A minibinder against a NifB/NifX family protein

A tyrosine stands in a loop at the heart of this site, with a helix and a tyrosine-rich tail nearby. It belongs to the target, a NifB/NifX family molybdenum-iron cluster-binding protein from Cetobacterium sp. All structures and effects on binding here are a prediction model's plausible guesses, not measurements.

Target: MKSLRIACPTNDGIILDSQFYGCKNFKVFVVENNKLVDTYLLTPPVYEHGKMPEFLVAEKINIVISGPIGEATLNFLKQHKVELFYGLEGVMVDLIRLYLIHDLKSIGEPYNHKNYKEYIK

Starting binder: SGWEDLSEEERERAFLEDFFGDMGFELVRRTRLYLRRMGRSRVSQEELERAIRRIARELLEEFRERMSPRVRRDFEEFVEYAVRHM

Modelled complex:
């Protein structure tokens, strides 16, 4: 693949939003030859169950960097060969730089129907 | 592994639970902040319920244009679940 497209949820275009489904936009970072060459914004569709991951696949996203993530979202993206780095926070450009030096790692566990109650308490 | 064996209905339910996790995070966070602003370390169950419902309504209004009517109904059911189990 000549170009990689890395999508990050955001509300302000600078900081990684903690909400994958509630974010205002996805900012896409285009990487070629291990260098950032372009950025653009995507506006997510109206939310329907399952449509956000399908949208990202349709937009040819290769990698997603996000905060907390659900198990269904992770599994769908994996099935479609989209790599996901989750449980992260901070300035998106800094996260991209960590990716480029192969130092970006997911933090924590994905949530599911058995453990999401911990987020409610 | 188990993901590929799920029916369409089961996958849809799993995505619903992902959405609830995402929005539930924000519901809990905002509810705690709201109660903290009230200056109370303890609240009655009735007061907690009112706070959860207030914040849930605010979230629904904020995301009104970004949720389908179906998703709104599902989130309202989730709020009732949260009220019973918080």
């Amino acid at each position: 693949m000549k170009s990689l497209r890395i999508a990050c949820p955001t509300n302000d275009g600078i900081i990684l939003d903690s909400q994958f489904y509630g974010c205002k936009n996805f900012k896409v970072f285009v990487v070629e030859n291990n260098k950032l060459v372009d950025t653009y914004l995507l506006t997510p569709p109206v939310y329907e169950h399952g449509k956000m991951p399908e949208f990202l696949v349709a937009e040819k996203i290769n990698i997603v960097i996000s905060g907390p993530i659900g198990e269904a979202t992770l599994n769908f993206l994996k099935q479609h060969k989209v790599e996901l780095f989750y449980g992260l926070e901070g300035v998106m450009v800094d996260l991209i730089r960590l990716y480029l030096i192969h130092d970006l790692k997911s933090i924590g566990e994905p949530y599911n129907h058995k453990n999401y109650k911990e987020y409610i308490k | 592994s188990g993901w590929e064996d799920l029916s369409e209905e089961e996958r849809e339910r799993a995505f619903l639970e992902d959405f609830f996790g995402d929005m539930g995070f924000e519901l809990v966070r905002r509810t705690r902040l709201y109660l903290r602003r009230m200056g109370r370390s303890r609240v009655s169950q009735e007061e907690l319920e009112r706070a959860i419902r207030r914040i849930a309504r605010e979230l629904l209004e904020e995301f009104r244009e970004r949720m389908s009517p179906r998703v709104r109904r599902d989130f309202e059911e989730f709020v009732e679940y949260a009220v019973r189990h918080m």

The binder has 86 residues and three helices. The first helix lays Phe15 and Asp18 against the target helix bearing Ala72, and Phe19 and Asp22 against the central tyrosine, Tyr21. The third reaches the target's tail.

The first variant has arginine in place of Gly21 and tyrosine in place of Phe78, and the predicted effect is unfavorable for binding. The arginine lies along target Tyr111 to His113 and Tyr116, but the more polar ring at 78 loses target Ile120 and only grazes Tyr116.

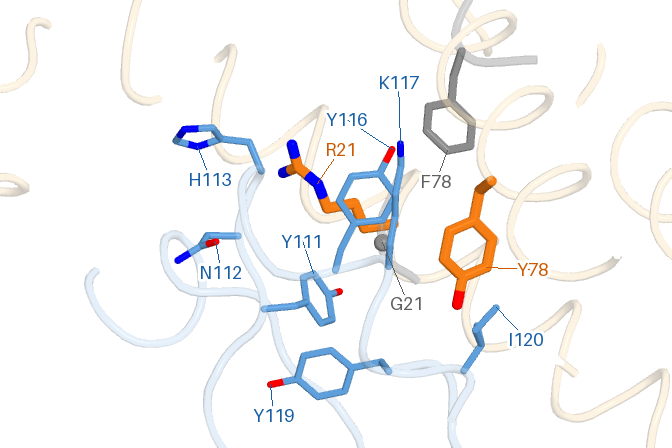
Arginine for Gly21 and tyrosine for Phe78, with old side chains gray, new ones orange, and target residues including Tyr111, Tyr116 and Ile120 blue. Dashes in these pictures mark polar contacts in a single prediction; the discussion ignores those that don't recur across predictions.

Glutamine in place of Asp18 and leucine in place of Phe19 make for a far worse predicted binder. The aspartate hydrogen-bonds to target Ala72 and Thr73, and the phenylalanine rests on target Tyr21 and Tyr47. The variant cannot be placed reliably, so its contacts are unknown.

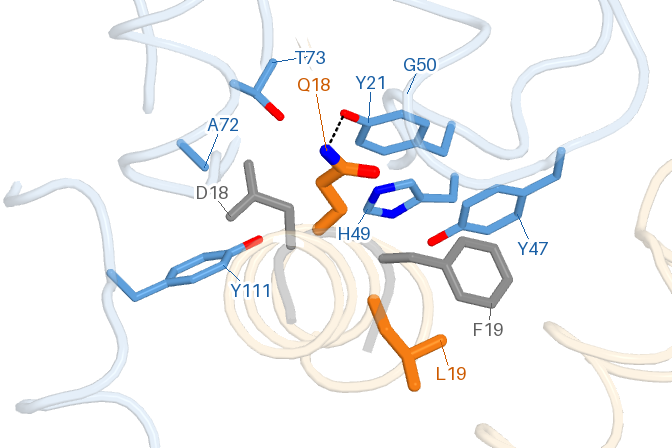
Glutamine for Asp18 and leucine for Phe19, with target Tyr21, Tyr47 and Thr73.

Phenylalanine in place of Trp3 and arginine in place of Phe25 leave the modelled complex about as stable. The smaller ring loses target Phe76 and a hydrogen bond to Gln79, while arginine retains the packing against target Pro68 and Tyr119. Neither swap is kept.

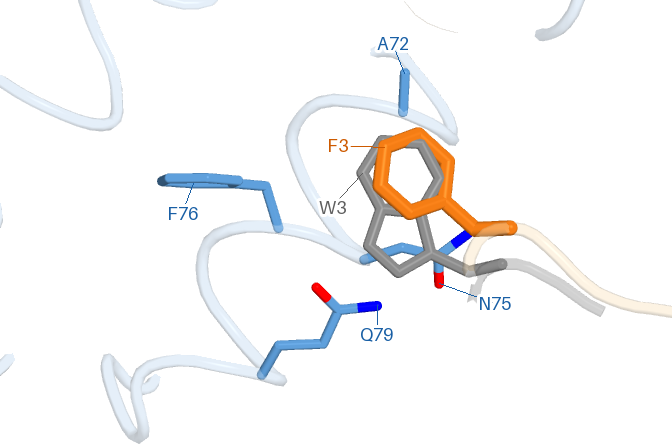
Phenylalanine for Trp3, with target Asn75, Phe76 and Gln79.

With histidine in place of Phe25, glycine in place of Ala56 and glutamine in place of Phe63, the predicted effect is favorable. Glutamine turns packing against target Gly22 into a backbone hydrogen bond, perhaps suiting that loop better. Histidine keeps target Tyr119 but loses Pro68, and position 56 has no lasting contact. No swap is tested alone, and all three enter the working design.

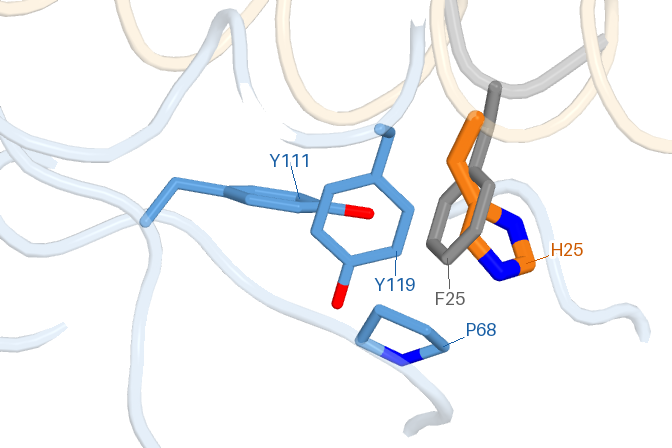
Histidine for Phe25, with target Pro68, Tyr111 and Tyr119.

Glutamate in place of Asp18 and leucine in place of Val28 make for a worse predicted binder. Leucine meets target Tyr119 and Ile120 as valine does, but glutamate abandons the target helix to bond with Tyr21, Tyr47 and Gly50. Charge alone is apparently insufficient at 18.

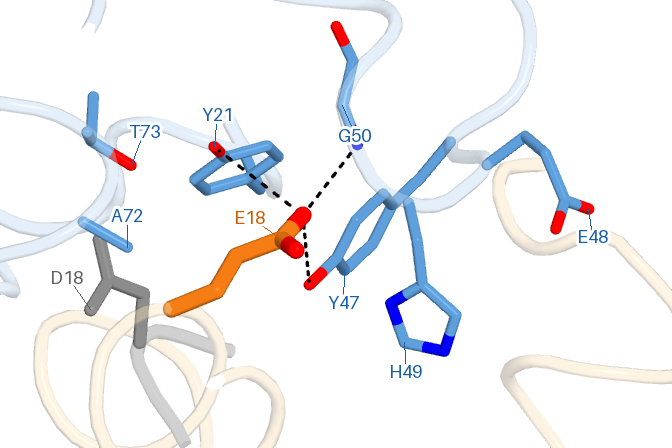
Glutamate for Asp18, with target Tyr21, Tyr47 and Thr73.

Leucine in place of Trp3 and threonine in place of Asp18 destabilize the modelled complex. Neither new residue holds the target, and the binder shifts: its Phe15 leaves target Gly50, Pro53 and Ala72, while its Phe20 settles on the tail.

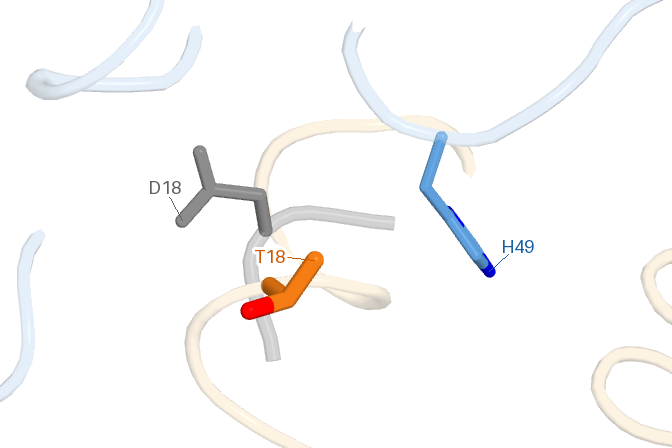
Threonine for Asp18, with target His49 and the old binder laid onto the new pose.

For methionine in place of Gly24, arginine in place of His25 and threonine in place of Ser68, the predicted effect is strongly unfavorable. Beforehand, histidine touches target Tyr119, serine bonds to target Glu48, and glycine has no steady partner. No dependable structure emerges to explain the loss, though arginine at 25 is tolerated in an earlier variant.

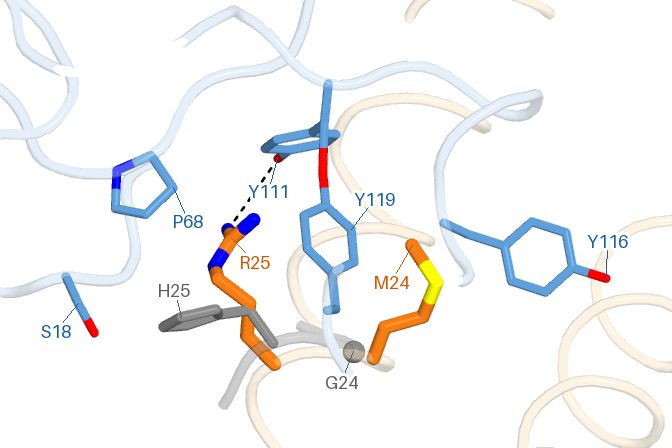
Arginine for His25 and methionine for Gly24, with target Pro68, Tyr111 and Tyr119.

Arginine in place of Phe15, leucine in place of Met67 and glutamate in place of Tyr81 make for a worse predicted binder. Arginine gains a salt bridge to target Glu54 but gives up His49, Gly50 and Pro53. Glutamate loses target Ile120, and position 67 stays marginal. Charges may be poor substitutes for rings on these largely nonpolar patches.

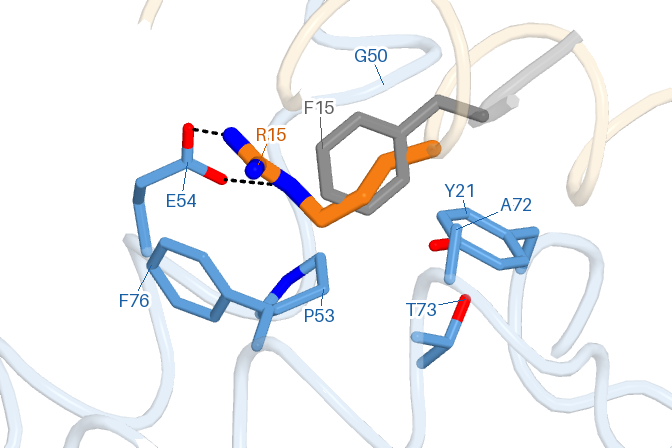
Arginine for Phe15, with target Pro53, Glu54 and Phe76.

Tyrosine in place of Trp3 and lysine in place of Glu17 are predicted to destabilize the complex. Tyrosine exchanges target Phe76 and Gln79 for Glu71. Lysine only brushes target His113, whereas glutamate lies against both His113 and Tyr116.

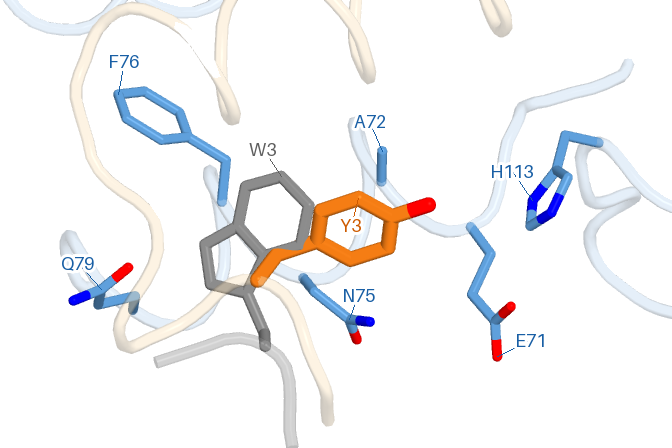
Tyrosine for Trp3, with target Glu71, Phe76 and Gln79.

With methionine in place of Phe15 and aspartate in place of Glu17, the computed effect is roughly neutral, and the working design stands. Methionine keeps target Pro53, Ala72 and Phe76 but loses His49 and Gly50, while aspartate scarcely reaches target His113. A ring at 15 seems dispensable.

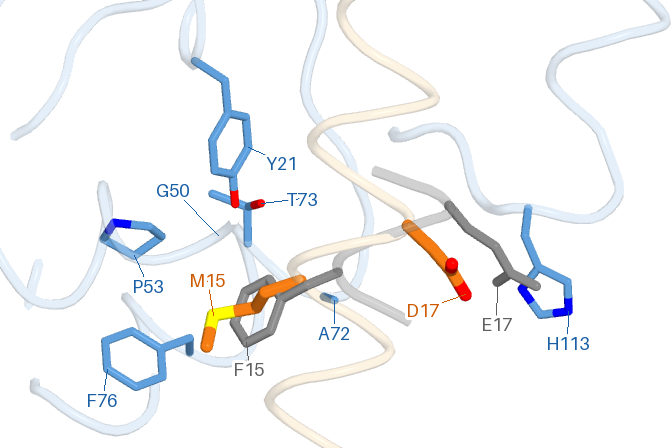
Methionine for Phe15 and aspartate for Glu17, with target Pro53, Phe76 and His113.

Leucine in place of Glu17 and glutamine in place of Asp18 make for a far worse predicted binder, whose placement is uncertain. The swaps remove one acid that rests on target His113 and Tyr116 and another that bonds to the target helix. Both variants with glutamine at 18 fare badly, which casts suspicion on that swap.

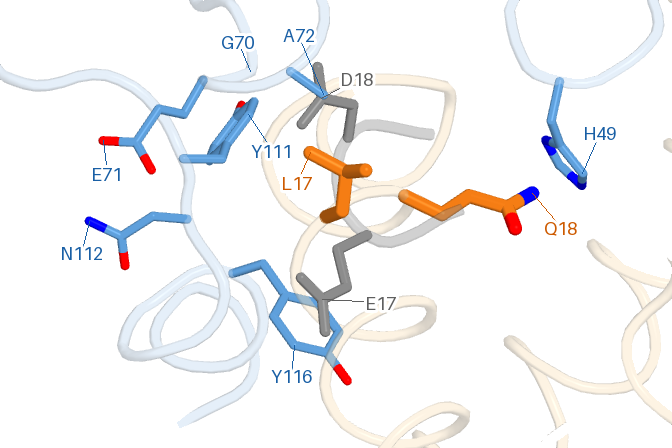
Glutamine for Asp18 and leucine for Glu17, laid onto the earlier pose, with target Gly70, Ala72 and Tyr111.

Leucines in place of Ala14 and Phe15 stabilize the modelled complex, and both join the working design. Position 14 still only grazes target Ala72. Leu15 keeps just Ala72 and Phe76 of the ring's target partners, while binder Asp18 gains target Tyr21. These contacts do not clearly explain the improvement.

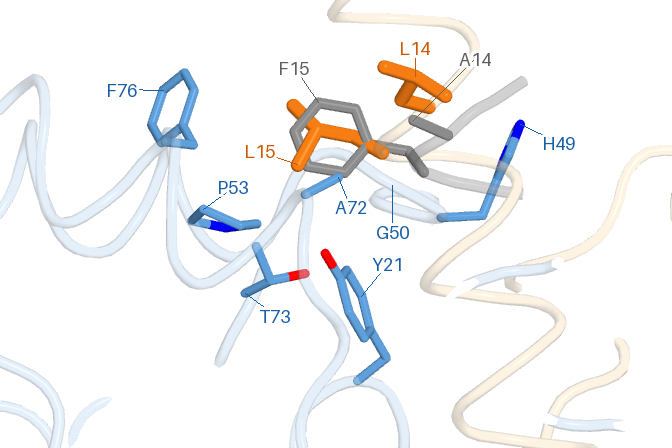
Leucines for Phe15 and Ala14, with target Tyr21, Ala72 and Phe76.

For isoleucine in place of Phe19 and methionines in place of Arg32 and Leu59, the expected effect is about neutral. Isoleucine holds target Tyr21 and trades His49 for Tyr47. Position 32 loses its hydrogen bond to the backbone of target Tyr119, and 59 still skims target Gln19. None is carried forward.

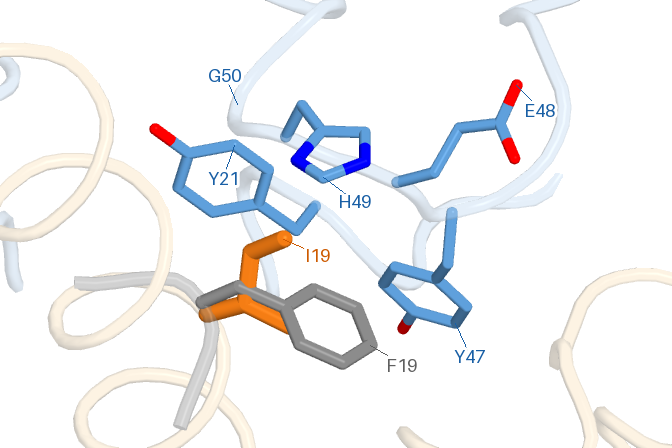
Isoleucine for Phe19, with target Tyr21, Tyr47 and His49.

Valine in place of Leu15, phenylalanine in place of Asp22 and tryptophan in place of Met86 make for a far worse predicted binder. Valine leaves the target helix for His49, and tryptophan adds target Lys121 to Ile120. Phenylalanine still touches target Tyr21 but cannot reproduce aspartate's hydrogen bonds to that loop's backbone, plausibly the greatest cost.

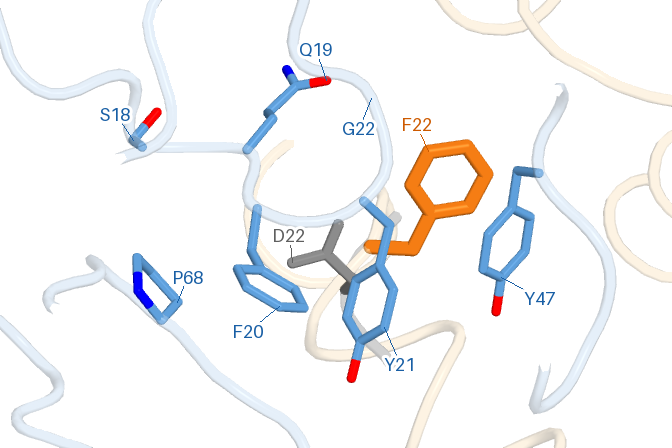
Phenylalanine for Asp22, with target Phe20, Tyr21 and Gly22.

Phenylalanines in place of Trp3 and Leu15, with leucine in place of Met86, destabilize the modelled complex. Position 3 loses target Gln79, and 86 keeps target Ile120. The restored ring at 15 recovers target His49, Gly50 and Pro53, so broader contact there is no guarantee of improvement.

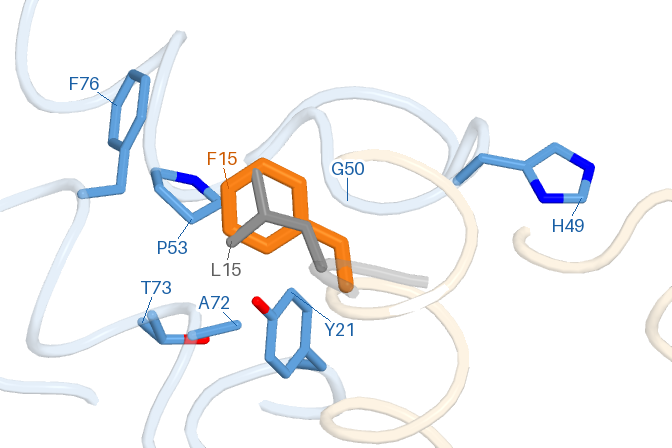
Phenylalanine for Leu15, with target His49, Pro53 and Phe76.

With arginine in place of Glu65 and lysine in place of Arg66, the predicted effect is favorable, and both pass into the working design. Each position still rests on target Val46. Lysine keeps the bond to the backbone of target Tyr21, but those to Cys23 and His49 disappear. The contacts leave the gain unexplained, though the more positive charge may contribute.

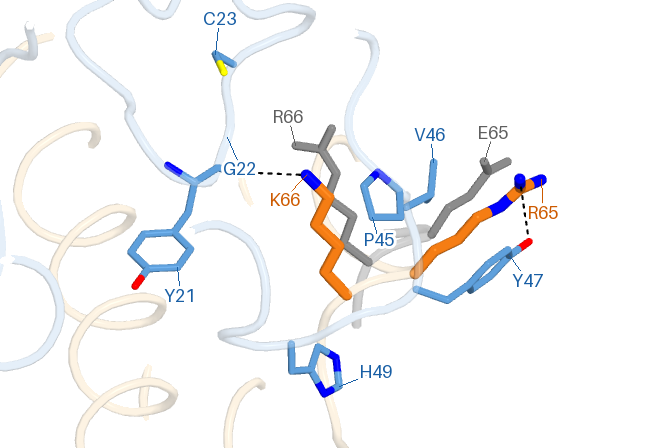
Lysine for Arg66 and arginine for Glu65, with target Tyr21, Cys23 and Val46.

Isoleucine in place of Asp18, tyrosine in place of Asp22 and phenylalanine in place of Arg65 make for a far worse predicted binder, with no trustworthy placement. Gone are the arginine beside target Val46 and, probably more important, both carboxylates that grip the target backbone.

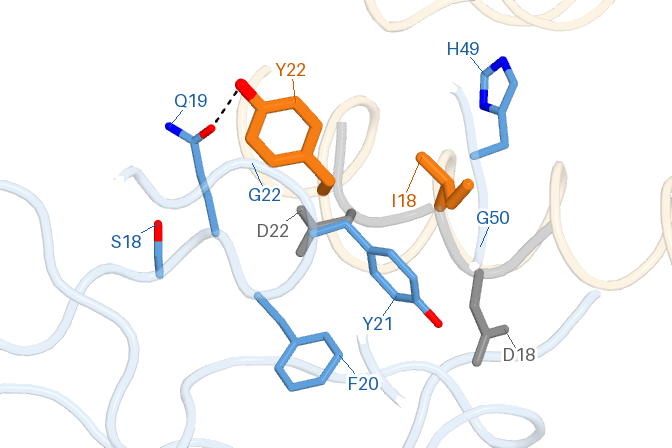
Tyrosine for Asp22 and isoleucine for Asp18, with target Gln19, Tyr21 and His49.

The best design carries Leu14, Leu15, His25, Gly56, Gln63, Arg65 and Lys66, and is predicted to bind far better than the starting one.

Final binder: SGWEDLSEEERERLLLEDFFGDMGHELVRRTRLYLRRMGRSRVSQEELERAIRRIGRELLEEQRRKMSPRVRRDFEEFVEYAVRHM

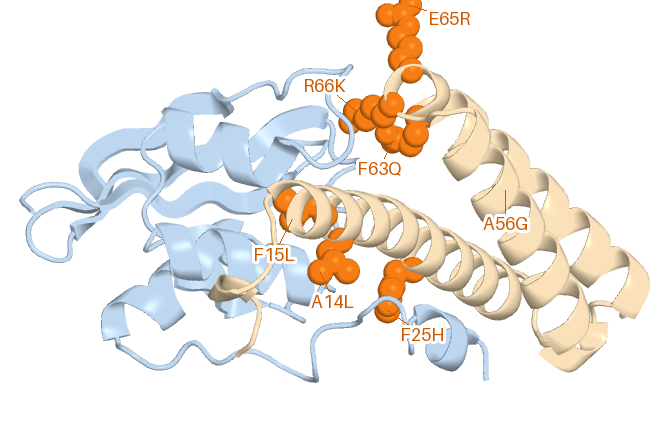
The final complex, with the target pale blue, the binder pale orange, and side chains that differ from the start as orange spheres.

The predictions favor, above all, aspartates at binder positions 18 and 22. Asp18 meets the start of the target helix at Ala72 and Thr73, and Asp22 the target loop from Phe20 to Gly22, where backbone amides presumably suit a short carboxylate. Every variant replacing either loses ground, even with glutamate at 18, although each carries other swaps too.

Around this pair, the predictions favor tryptophan at 3 and leucine at 15 against target Ala72 and Phe76, a nonpolar residue at 19 against target Tyr21, and the original rings at 78 and 81 against target Ile120. Glutamine at 63 and lysine at 66 supply further hydrogen bonds to the target's backbone, with arginine at 65 alongside. The changes to avoid, as far as combined swaps can show, are bulk in place of either aspartate, charge at 15 or 81, and lost packing on the target's tail.